# A helical minibinder against a Clostridium DUF1540 protein

A methionine, set in a loop between an aspartate and a lysine, offered a greasy foothold on the largely polar surface of a DUF1540 domain-containing protein from Clostridium. This target was paired with a 94-residue minibinder. All structures and outcomes described here were computed, and experiments might tell a different story.

Target sequence: MDFYKRVEENLKKICEECKFNGTSQCIPSRCIIGFASNAIRTAKIKGQQTIEDGTKLIPQDDMKVYDENLIAKSIASVCALCKECKENHDENCIVSLVRRSLENTHLKEDIIYPGNILMYLVNVAEQDRAFSEKIRNEYIQIMEEYKKQLHIDKSVIF

Starting binder sequence: SAEDEFFAELERRVFRFLRQLVREHADELEEEDSDEIGRRFKELFDEVIEEYREELRENPGLPIEYFEAEGKEIAREFFERQLERVRREKAARQ

The two are predicted to dock like this:
């Protein structure tokens, strides 16, 4: 399973629902989704894992109200990508920056991601239980698909 | 710098607060209204931050919460004026 591609596809779905999509009002550098998409593409294509001072690049003046179901789905795919990466999770990590940018669209406070999805979901639930449950459900679906793909791949080898 | 990091964090906190106000009134706001609110507040708050930088230099012990409280009040007053404008424009279209 290509976790980068899954994140990109989920972010694209958010853009497909955006009223500004395809118009001159779509300015990716002022858009949280534009930031997230560019960051993931950079990580995928260039193999780059960090962005220097990346937190300052997250668009703060993006006031668009995003569909929380699509945001939760996107965060779940980012968490799945993070587990696959197994790299350090500092503030400049592209995967961490993308997750935090998406959190900013819905959540009131910063969320600590301790490298463990279960503890992350507990932290999210302290702010918004329903939103945490949406992320959890999407994450479970992603991981079930991944396990099925691994089973198929092992069957082909033998 | 330390000063730049201080005010980057202040900006994050105040804009996140403004975003929550926008979300709370999403039923009343078109996407164009929300986009304009973000742009106008950025222009306003850039000027406010410059004033806060001078105040911090004169009083280096001031905690970020001191500026955050005032910044959030400015954001609230700004948002209320924008919301009133949007409501008035909708009434005029009726």

The binder's first helix laid Phe15, Leu18, Arg19 and Val22 against that methionine, the target's Met63, while Arg12 and Arg16 formed salt bridges with the target's Asp110. Its second helix met the target's Lys19, Phe20 and Arg30. Each trial edited the binder and was compared with the best design up to that point, called the parent sequence.

## 1. Phe67Tyr

Phe67, in the binder's third helix, had no consistent contact with the target. Replacing it with tyrosine gave a far lower predicted affinity, and no reliable binding pose emerged. The added hydroxyl may have disturbed the binder's own packing, but the interface offered no explanation.

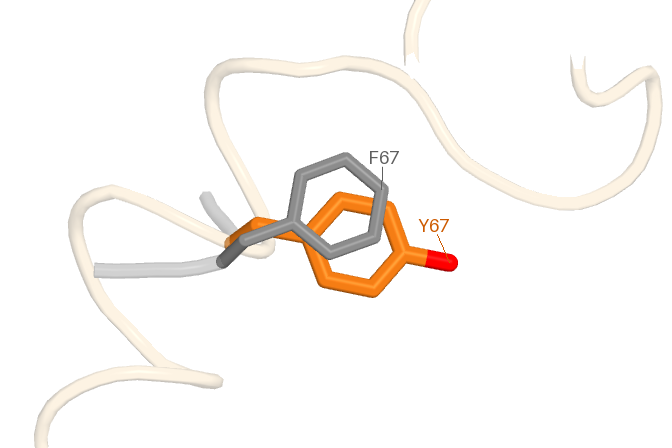
Phe67Tyr is overlaid on the parent pose, with the old side chain gray, the new one orange and no target residue (blue in these close-ups) near enough to draw. Throughout, dashed lines are the polar contacts of just the one model drawn; the discussion ignores those that don't recur across predictions.

## 2. Arg12Gln, Ala26Val and Glu30Tyr

In the first helix, Arg12 lay against the target's Gln60 and paired with its Asp110, while Ala26 touched its Val65. Glu30, in a binder loop, grazed the target's Lys19. The combination was predicted to be strongly deleterious, leaving the binding mode uncertain. Glutamine could not supply arginine's charge, a plausible cost, although either of the bulkier replacements might also have interfered.

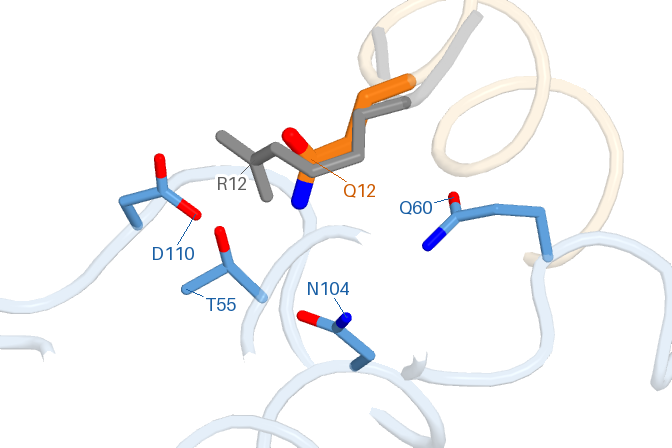
Arg12Gln is shown with the target's Thr55, Gln60, Asn104 and Asp110.

## 3. Arg12His, Glu31Ala and Lys42Leu

Arg12 was edited alongside two second-helix residues: Glu31, which rested on the target's Lys19 and Phe20, and Lys42, which brushed its Asp61. Predicted affinity was much lower, and the complex could not be placed with confidence. Histidine, shorter than arginine and mostly uncharged, was probably a poor partner for the target's Asp110, though its effect was not isolated.

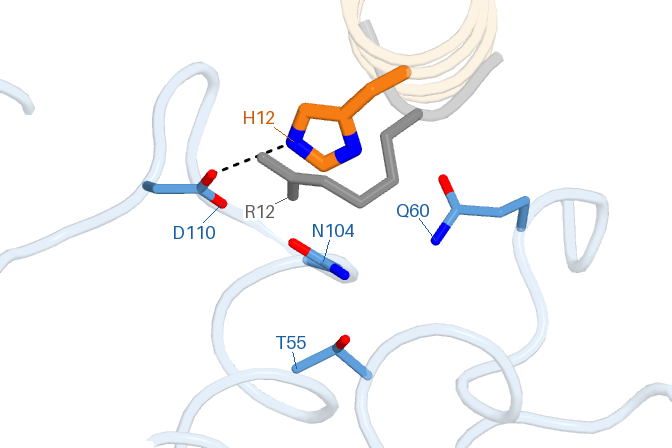
Arg12His appears beside the target's Thr55, Gln60, Asn104 and Asp110.

## 4. Phe17His

Although Phe17 belonged to the first helix, it made no lasting contact with the target. Histidine in its place was predicted to be neutral, and the edit was not retained. The new ring also stayed off the interface, suggesting that this position could accept a more polar aromatic group.

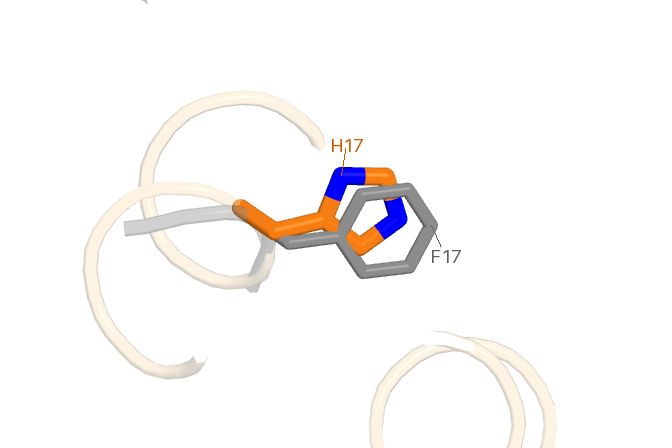
Phe17His is shown with no target residue within drawing range.

## 5. Arg23Leu and Lys42Ser

The binder's Arg23 lay against the target's His106 and hydrogen-bonded to both its side chain and its backbone; Lys42 only skimmed the target's Asp61. Together the edits brought a steep fall in predicted affinity, with no dependable pose. Leucine's side chain could form neither hydrogen bond, making it the likelier cause, although both edits also removed a positive charge.

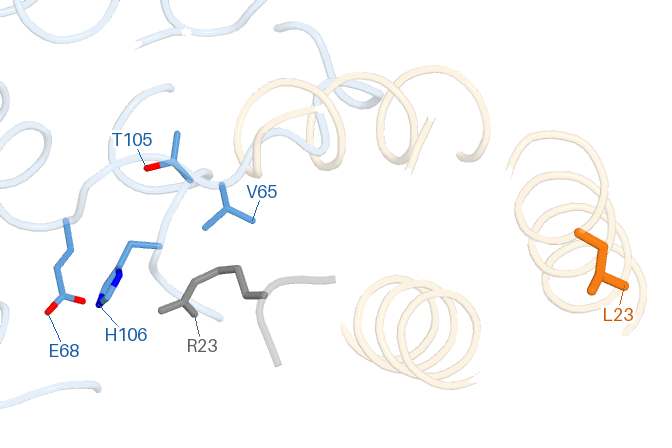
Arg23Leu is superimposed on the parent pose near the target's Val65, Glu68, Thr105 and His106.

## 6. Asp27Glu, Glu31Gly and Arg81Gln

Of these binder residues, only Glu31 engaged the target, at Lys19 and Phe20; Asp27 in the first helix and Arg81 in the third stood clear. The set was predicted to be deleterious. Gly31 scarcely reached either partner, and neighbouring Glu32 lost its packing against both. The binder's Arg16 traded a hydrogen bond to the target's Lys108 backbone for bonds to Asn104 and the Glu109 backbone. Glycine, flexible and lacking a side chain, may have loosened the start of the second helix.

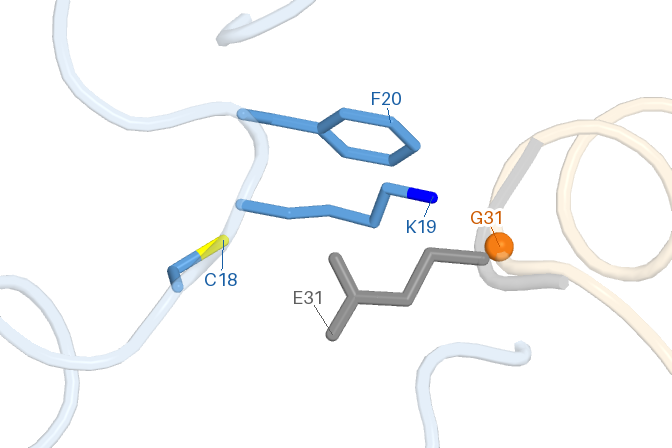
Glu31Gly is drawn with the target's Cys18, Lys19 and Phe20.

## 7. Phe15Tyr, Arg23Pro and Lys42Met

The binder's Phe15 covered the target's Gln60, Asp61 and Met63, Arg23 held its His106, and Lys42 sat at the fringe of its Asp61. This variant had far lower predicted affinity and no credible pose. Proline would have removed the arginine's hydrogen bonds and probably distorted the first helix, so little could be learned about the other edits.

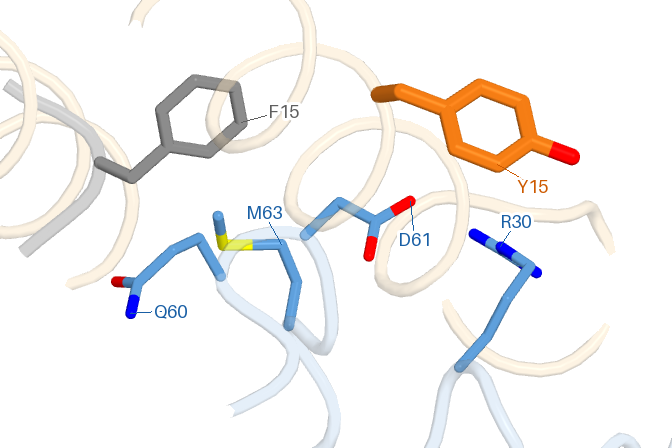
Phe15Tyr is overlaid on the parent pose beside the target's Arg30, Gln60, Asp61 and Met63.

## 8. Arg81Glu

This edit reversed the charge of a third-helix residue that had no steady partner on the target. Predicted affinity was higher, and the variant became the parent sequence. Glu81 likewise remained off the interface, while the binder's Arg16 gained a hydrogen bond to the target's Asn104. That bond had also appeared in the unfavorable sixth trial, so the contacts did not clearly explain the gain.

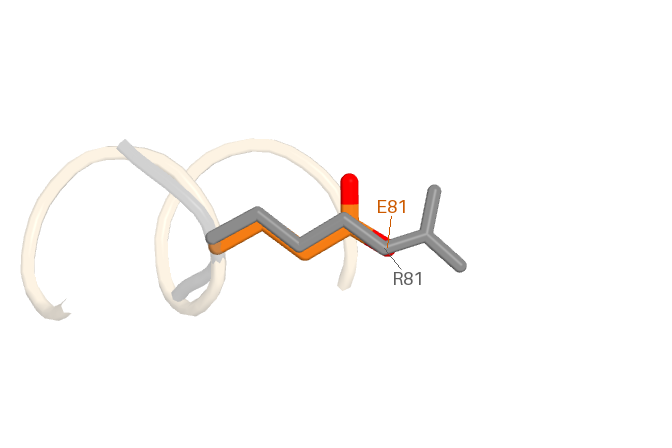
Arg81Glu is shown without target residues, none being close enough to draw.

## 9. Phe15Thr and Glu31Trp

The binder's Phe15 rested on the target loop bearing Met63, and Glu31 on the target's Lys19 and Phe20. The pair of edits was predicted to be highly deleterious, and no trustworthy pose was found. Threonine's branched side chain is poorly suited to helices, and tryptophan may have been too large for its site; either could have been responsible.

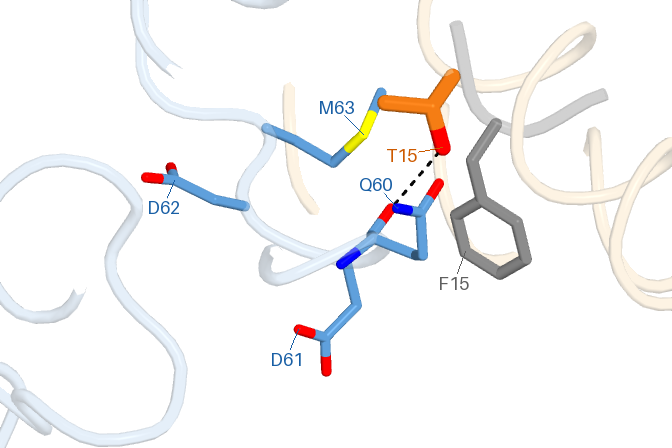
Phe15Thr appears with the target's Gln60, Asp61, Asp62 and Met63.

## 10. Glu9Tyr and Arg23His

In the first helix, Glu9 sat near the like charge of the target's Asp110, and Arg23 bonded to its His106. Predicted affinity dropped sharply, and the binder's placement became uncertain. Any relief of repulsion was apparently outweighed. Histidine probably lacked arginine's reach, consistent with the earlier replacements at position 23, though none was tested alone.

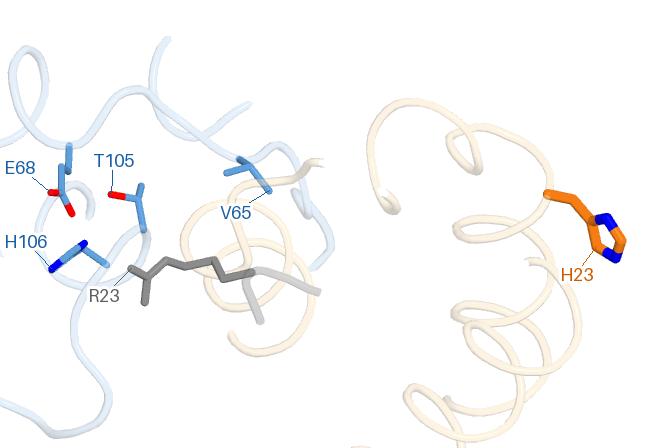
Arg23His is laid onto the parent pose near the target's Val65, Glu68, Thr105 and His106.

## 11. Glu30Asp, Glu31Ala and Glu36Leu

The binder's Glu30 lightly touched the target's Lys19, Glu31 lay on Lys19 and Phe20, and Glu36 in the second helix had no regular partner. Predicted affinity was essentially unchanged, so the parent sequence stayed. Asp30 lost the marginal contact and Leu36 made none, but Ala31 still packed against both target residues. Position 31 thus seemed not to need a carboxylate, which shifted suspicion in the third trial toward the other edits.

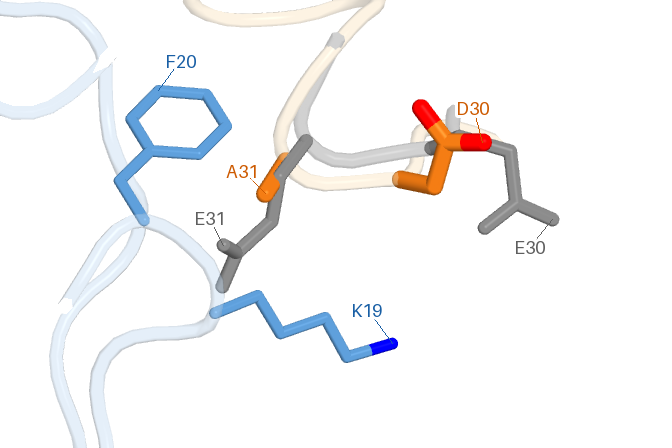
Glu31Ala and Glu30Asp are shown with the target's Lys19 and Phe20.

## 12. Phe15Asn and Glu31Ile

The outgoing Phe15 touched the target's Gln60, Asp61 and Met63, and Glu31 its Lys19 and Phe20. These edits were predicted to be beneficial, and both entered the parent sequence.

Asn15 kept Gln60 and Met63, while Ile31 added the target's Lys64 to the existing contacts. Elsewhere, the binder's Arg23 gained a salt bridge to the target's Glu68, Arg16 packed against its Asn104 and Lys42 against its Asp61, although Val22 and Ser34 slipped off Met63. Isoleucine plausibly suited the aromatic ring and the lysines' hydrocarbon stems, and asparagine the polar loop, but the credit could not be divided.

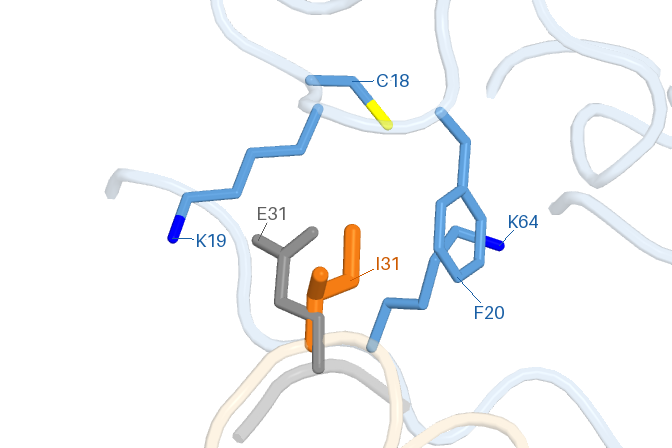
Glu31Ile is drawn among the target's Cys18, Lys19, Phe20 and Lys64.

## 13. Glu11Tyr and Asp35Phe

Glu11, in the first helix, just reached the target's Gln60; Asp35, in the second, lay on its Phe20 and formed a salt bridge with its Arg30. The result was a much lower predicted affinity. Tyr11 packed against Gln60 and Phe35 against Phe20 and Arg30, but the salt bridge was gone. The binder's Ser34 regained the target's Met63, and Lys42 lost its Asp61. The added aromatic contact apparently could not replace the charge pair.

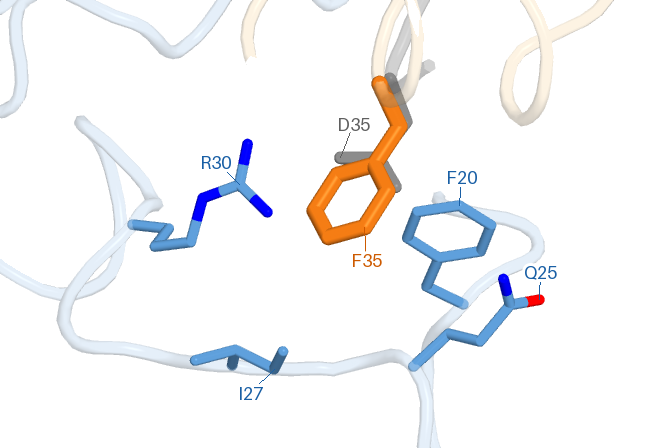
Asp35Phe is shown with the target's Phe20, Gln25, Ile27 and Arg30.

## 14. Arg40Ser

Arg40, in the second helix, made no sustained contact with the target. Serine here was predicted to be severely deleterious. It made no contact either, yet the pose shifted: the binder's Arg19 left the target's Thr105 and met its Ile32, and Gln20 moved its hydrogen bond from the target's His106 backbone to that of Asn104. Arginine may have stabilized the binder's own helix, though the contacts did not establish a cause.

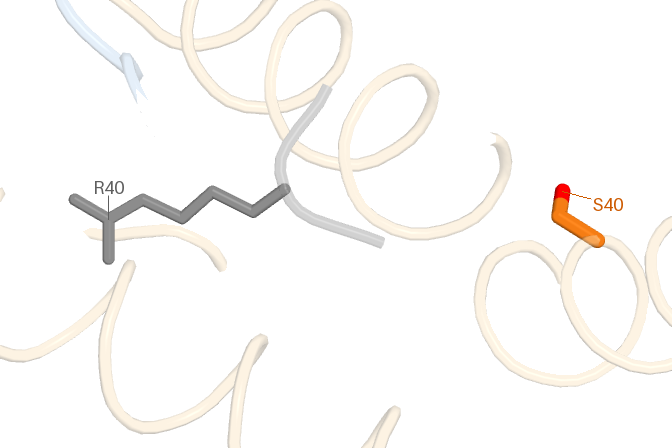
Arg40Ser is shown with the parent binder laid onto the new pose and no target residue close enough to draw.

## 15. Ile31Ala, Gly38Glu and Arg39Phe

Along the second helix, Ile31 met the target's Lys19, Phe20 and Lys64, Gly38 grazed its Arg30, Asp61 and Met63, and Arg39 lay against Arg30 despite their like charges. Predicted affinity was far lower, with no well-defined pose. Alanine at position 31 had been tolerated in the eleventh trial, so a likelier problem was glutamate crowding the space left by glycine, near an acidic target residue. Phenylalanine could not be ruled out.

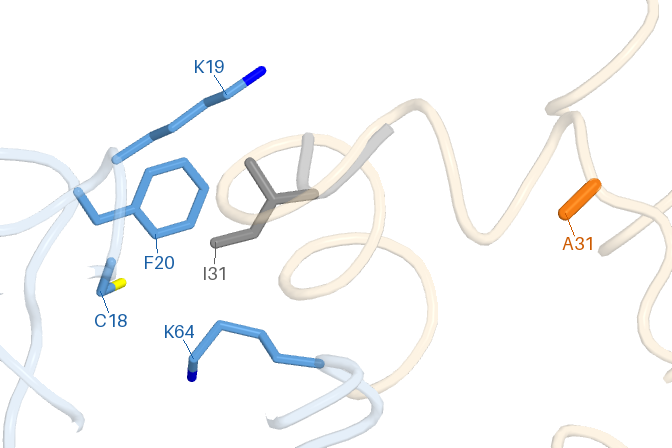
Ile31Ala is superimposed on the parent pose with the target's Cys18, Lys19, Phe20 and Lys64.

## 16. Asn15Leu and Asp35Tyr

The binder's Asn15 touched the target's Gln60 and Met63, while Asp35 engaged its Phe20 and Arg30. A large loss of predicted affinity followed. Leu15 preserved both contacts, but Tyr35 kept only Phe20. As in the thirteenth trial, an aromatic ring had displaced the salt bridge to Arg30, strengthening the inference that position 35 needed its negative charge.

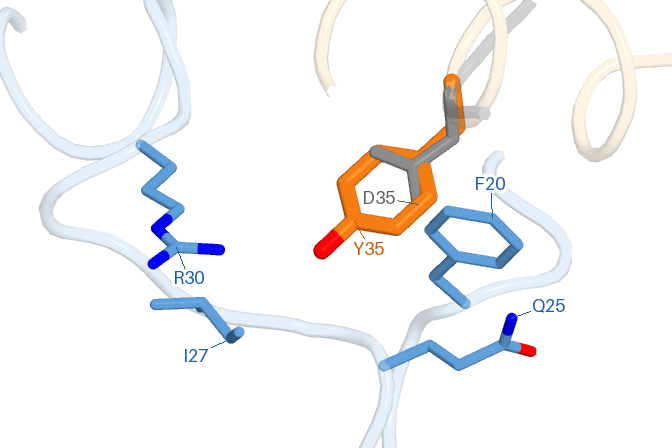
Asp35Tyr appears beside the target's Phe20, Gln25, Ile27 and Arg30.

## 17. Glu5Asp, Ser34Ala and Leu56Tyr

Glu5, early in the first helix, sat near the like charge of the target's Asp53. In the second helix, Ser34 brushed the target's Met63, Lys64 and Val65, and Leu56 was off the interface. Predicted affinity was higher, and all three edits were carried forward. Asp5 formed a salt bridge with the target's Lys56, Ala34 still skimmed Met63 and Lys64, and Tyr56 made no steady contact. Exchanging repulsion for attraction was a likely contributor, perhaps aided by alanine's preference for helices.

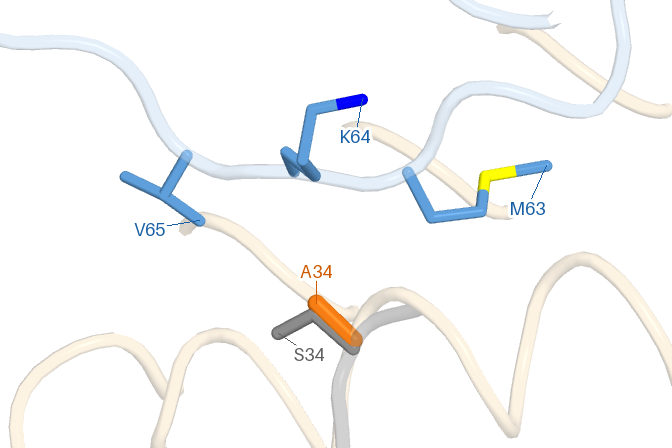
Ser34Ala is drawn with the target's Met63, Lys64 and Val65.

## 18. Arg16Ser and Glu32Arg

The binder's Arg16 packed against the target's Asn104, Lys108 and Glu109, hydrogen-bonded to the backbone from Leu107 to Glu109, and paired with Asp110. Glu32 lay on the target's Lys19 and Phe20, forming a salt bridge with the lysine. The edits were predicted to be deleterious. Ser16 retained only the bond to the Lys108 backbone, and Arg32 merely grazed the target's Phe20 and Gln25. Losing a salt bridge on each helix probably accounted for the decline.

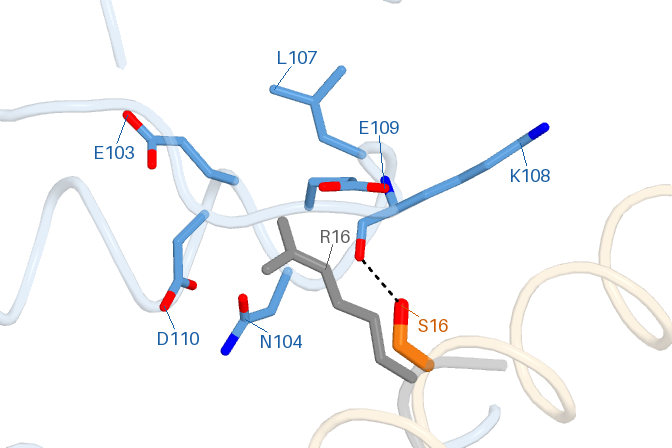
Arg16Ser is shown with the target's Glu103, Asn104, Leu107, Lys108, Glu109 and Asp110.

## The resulting design

The best design came from the seventeenth trial and carried Glu5Asp, Phe15Asn, Glu31Ile, Ser34Ala, Leu56Tyr and Arg81Glu. Its interface was confidently modelled, and its predicted affinity was far higher than that of the starting binder.

Final binder sequence: SAEDDFFAELERRVNRFLRQLVREHADELEIEDADEIGRRFKELFDEVIEEYREEYRENPGLPIEYFEAEGKEIAREFFEEQLERVRREKAARQ

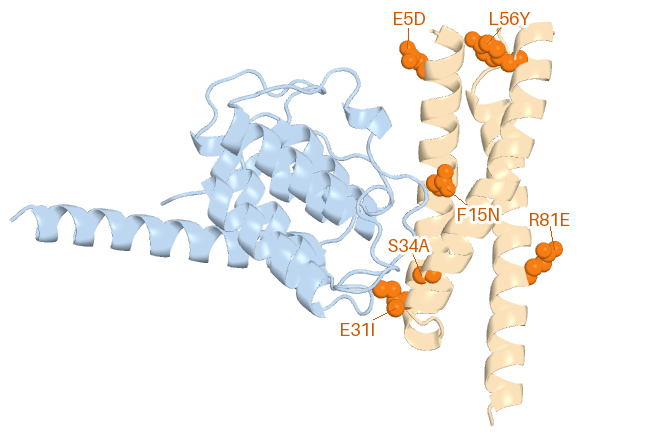
The final complex is shown with the target pale blue, the binder pale orange and the side chains that differ from the start as orange spheres.

## What the predictions favored

On the first helix, the predictions favored long, positively charged hydrogen-bond donors: Arg12 and Arg16 for the target's Asp110, and Arg23 for its His106. The binder's Arg19, never edited, bonded to the target backbone at Gln60, Asp62 and Asn104, and joined Asn15 and Leu18 around Met63.

Acidic side chains were favored opposite the target's basic residues, with Asp5 facing Lys56, Glu32 facing Lys19 and Asp35 facing Arg30. A medium-sized hydrophobic residue at binder position 31 suited the target's Lys19, Phe20 and Lys64, while small residues at 34 and 38 probably left room for the Met63 loop.

Most of these preferences were inferred from combined edits. On that evidence, the predictions argued against shortening the interface arginines, placing aromatic rings at position 35, or putting glycine or tryptophan at 31. Single edits also warned against tyrosine in place of Phe67 and serine in place of Arg40, even though neither binder position had steady contact with the target.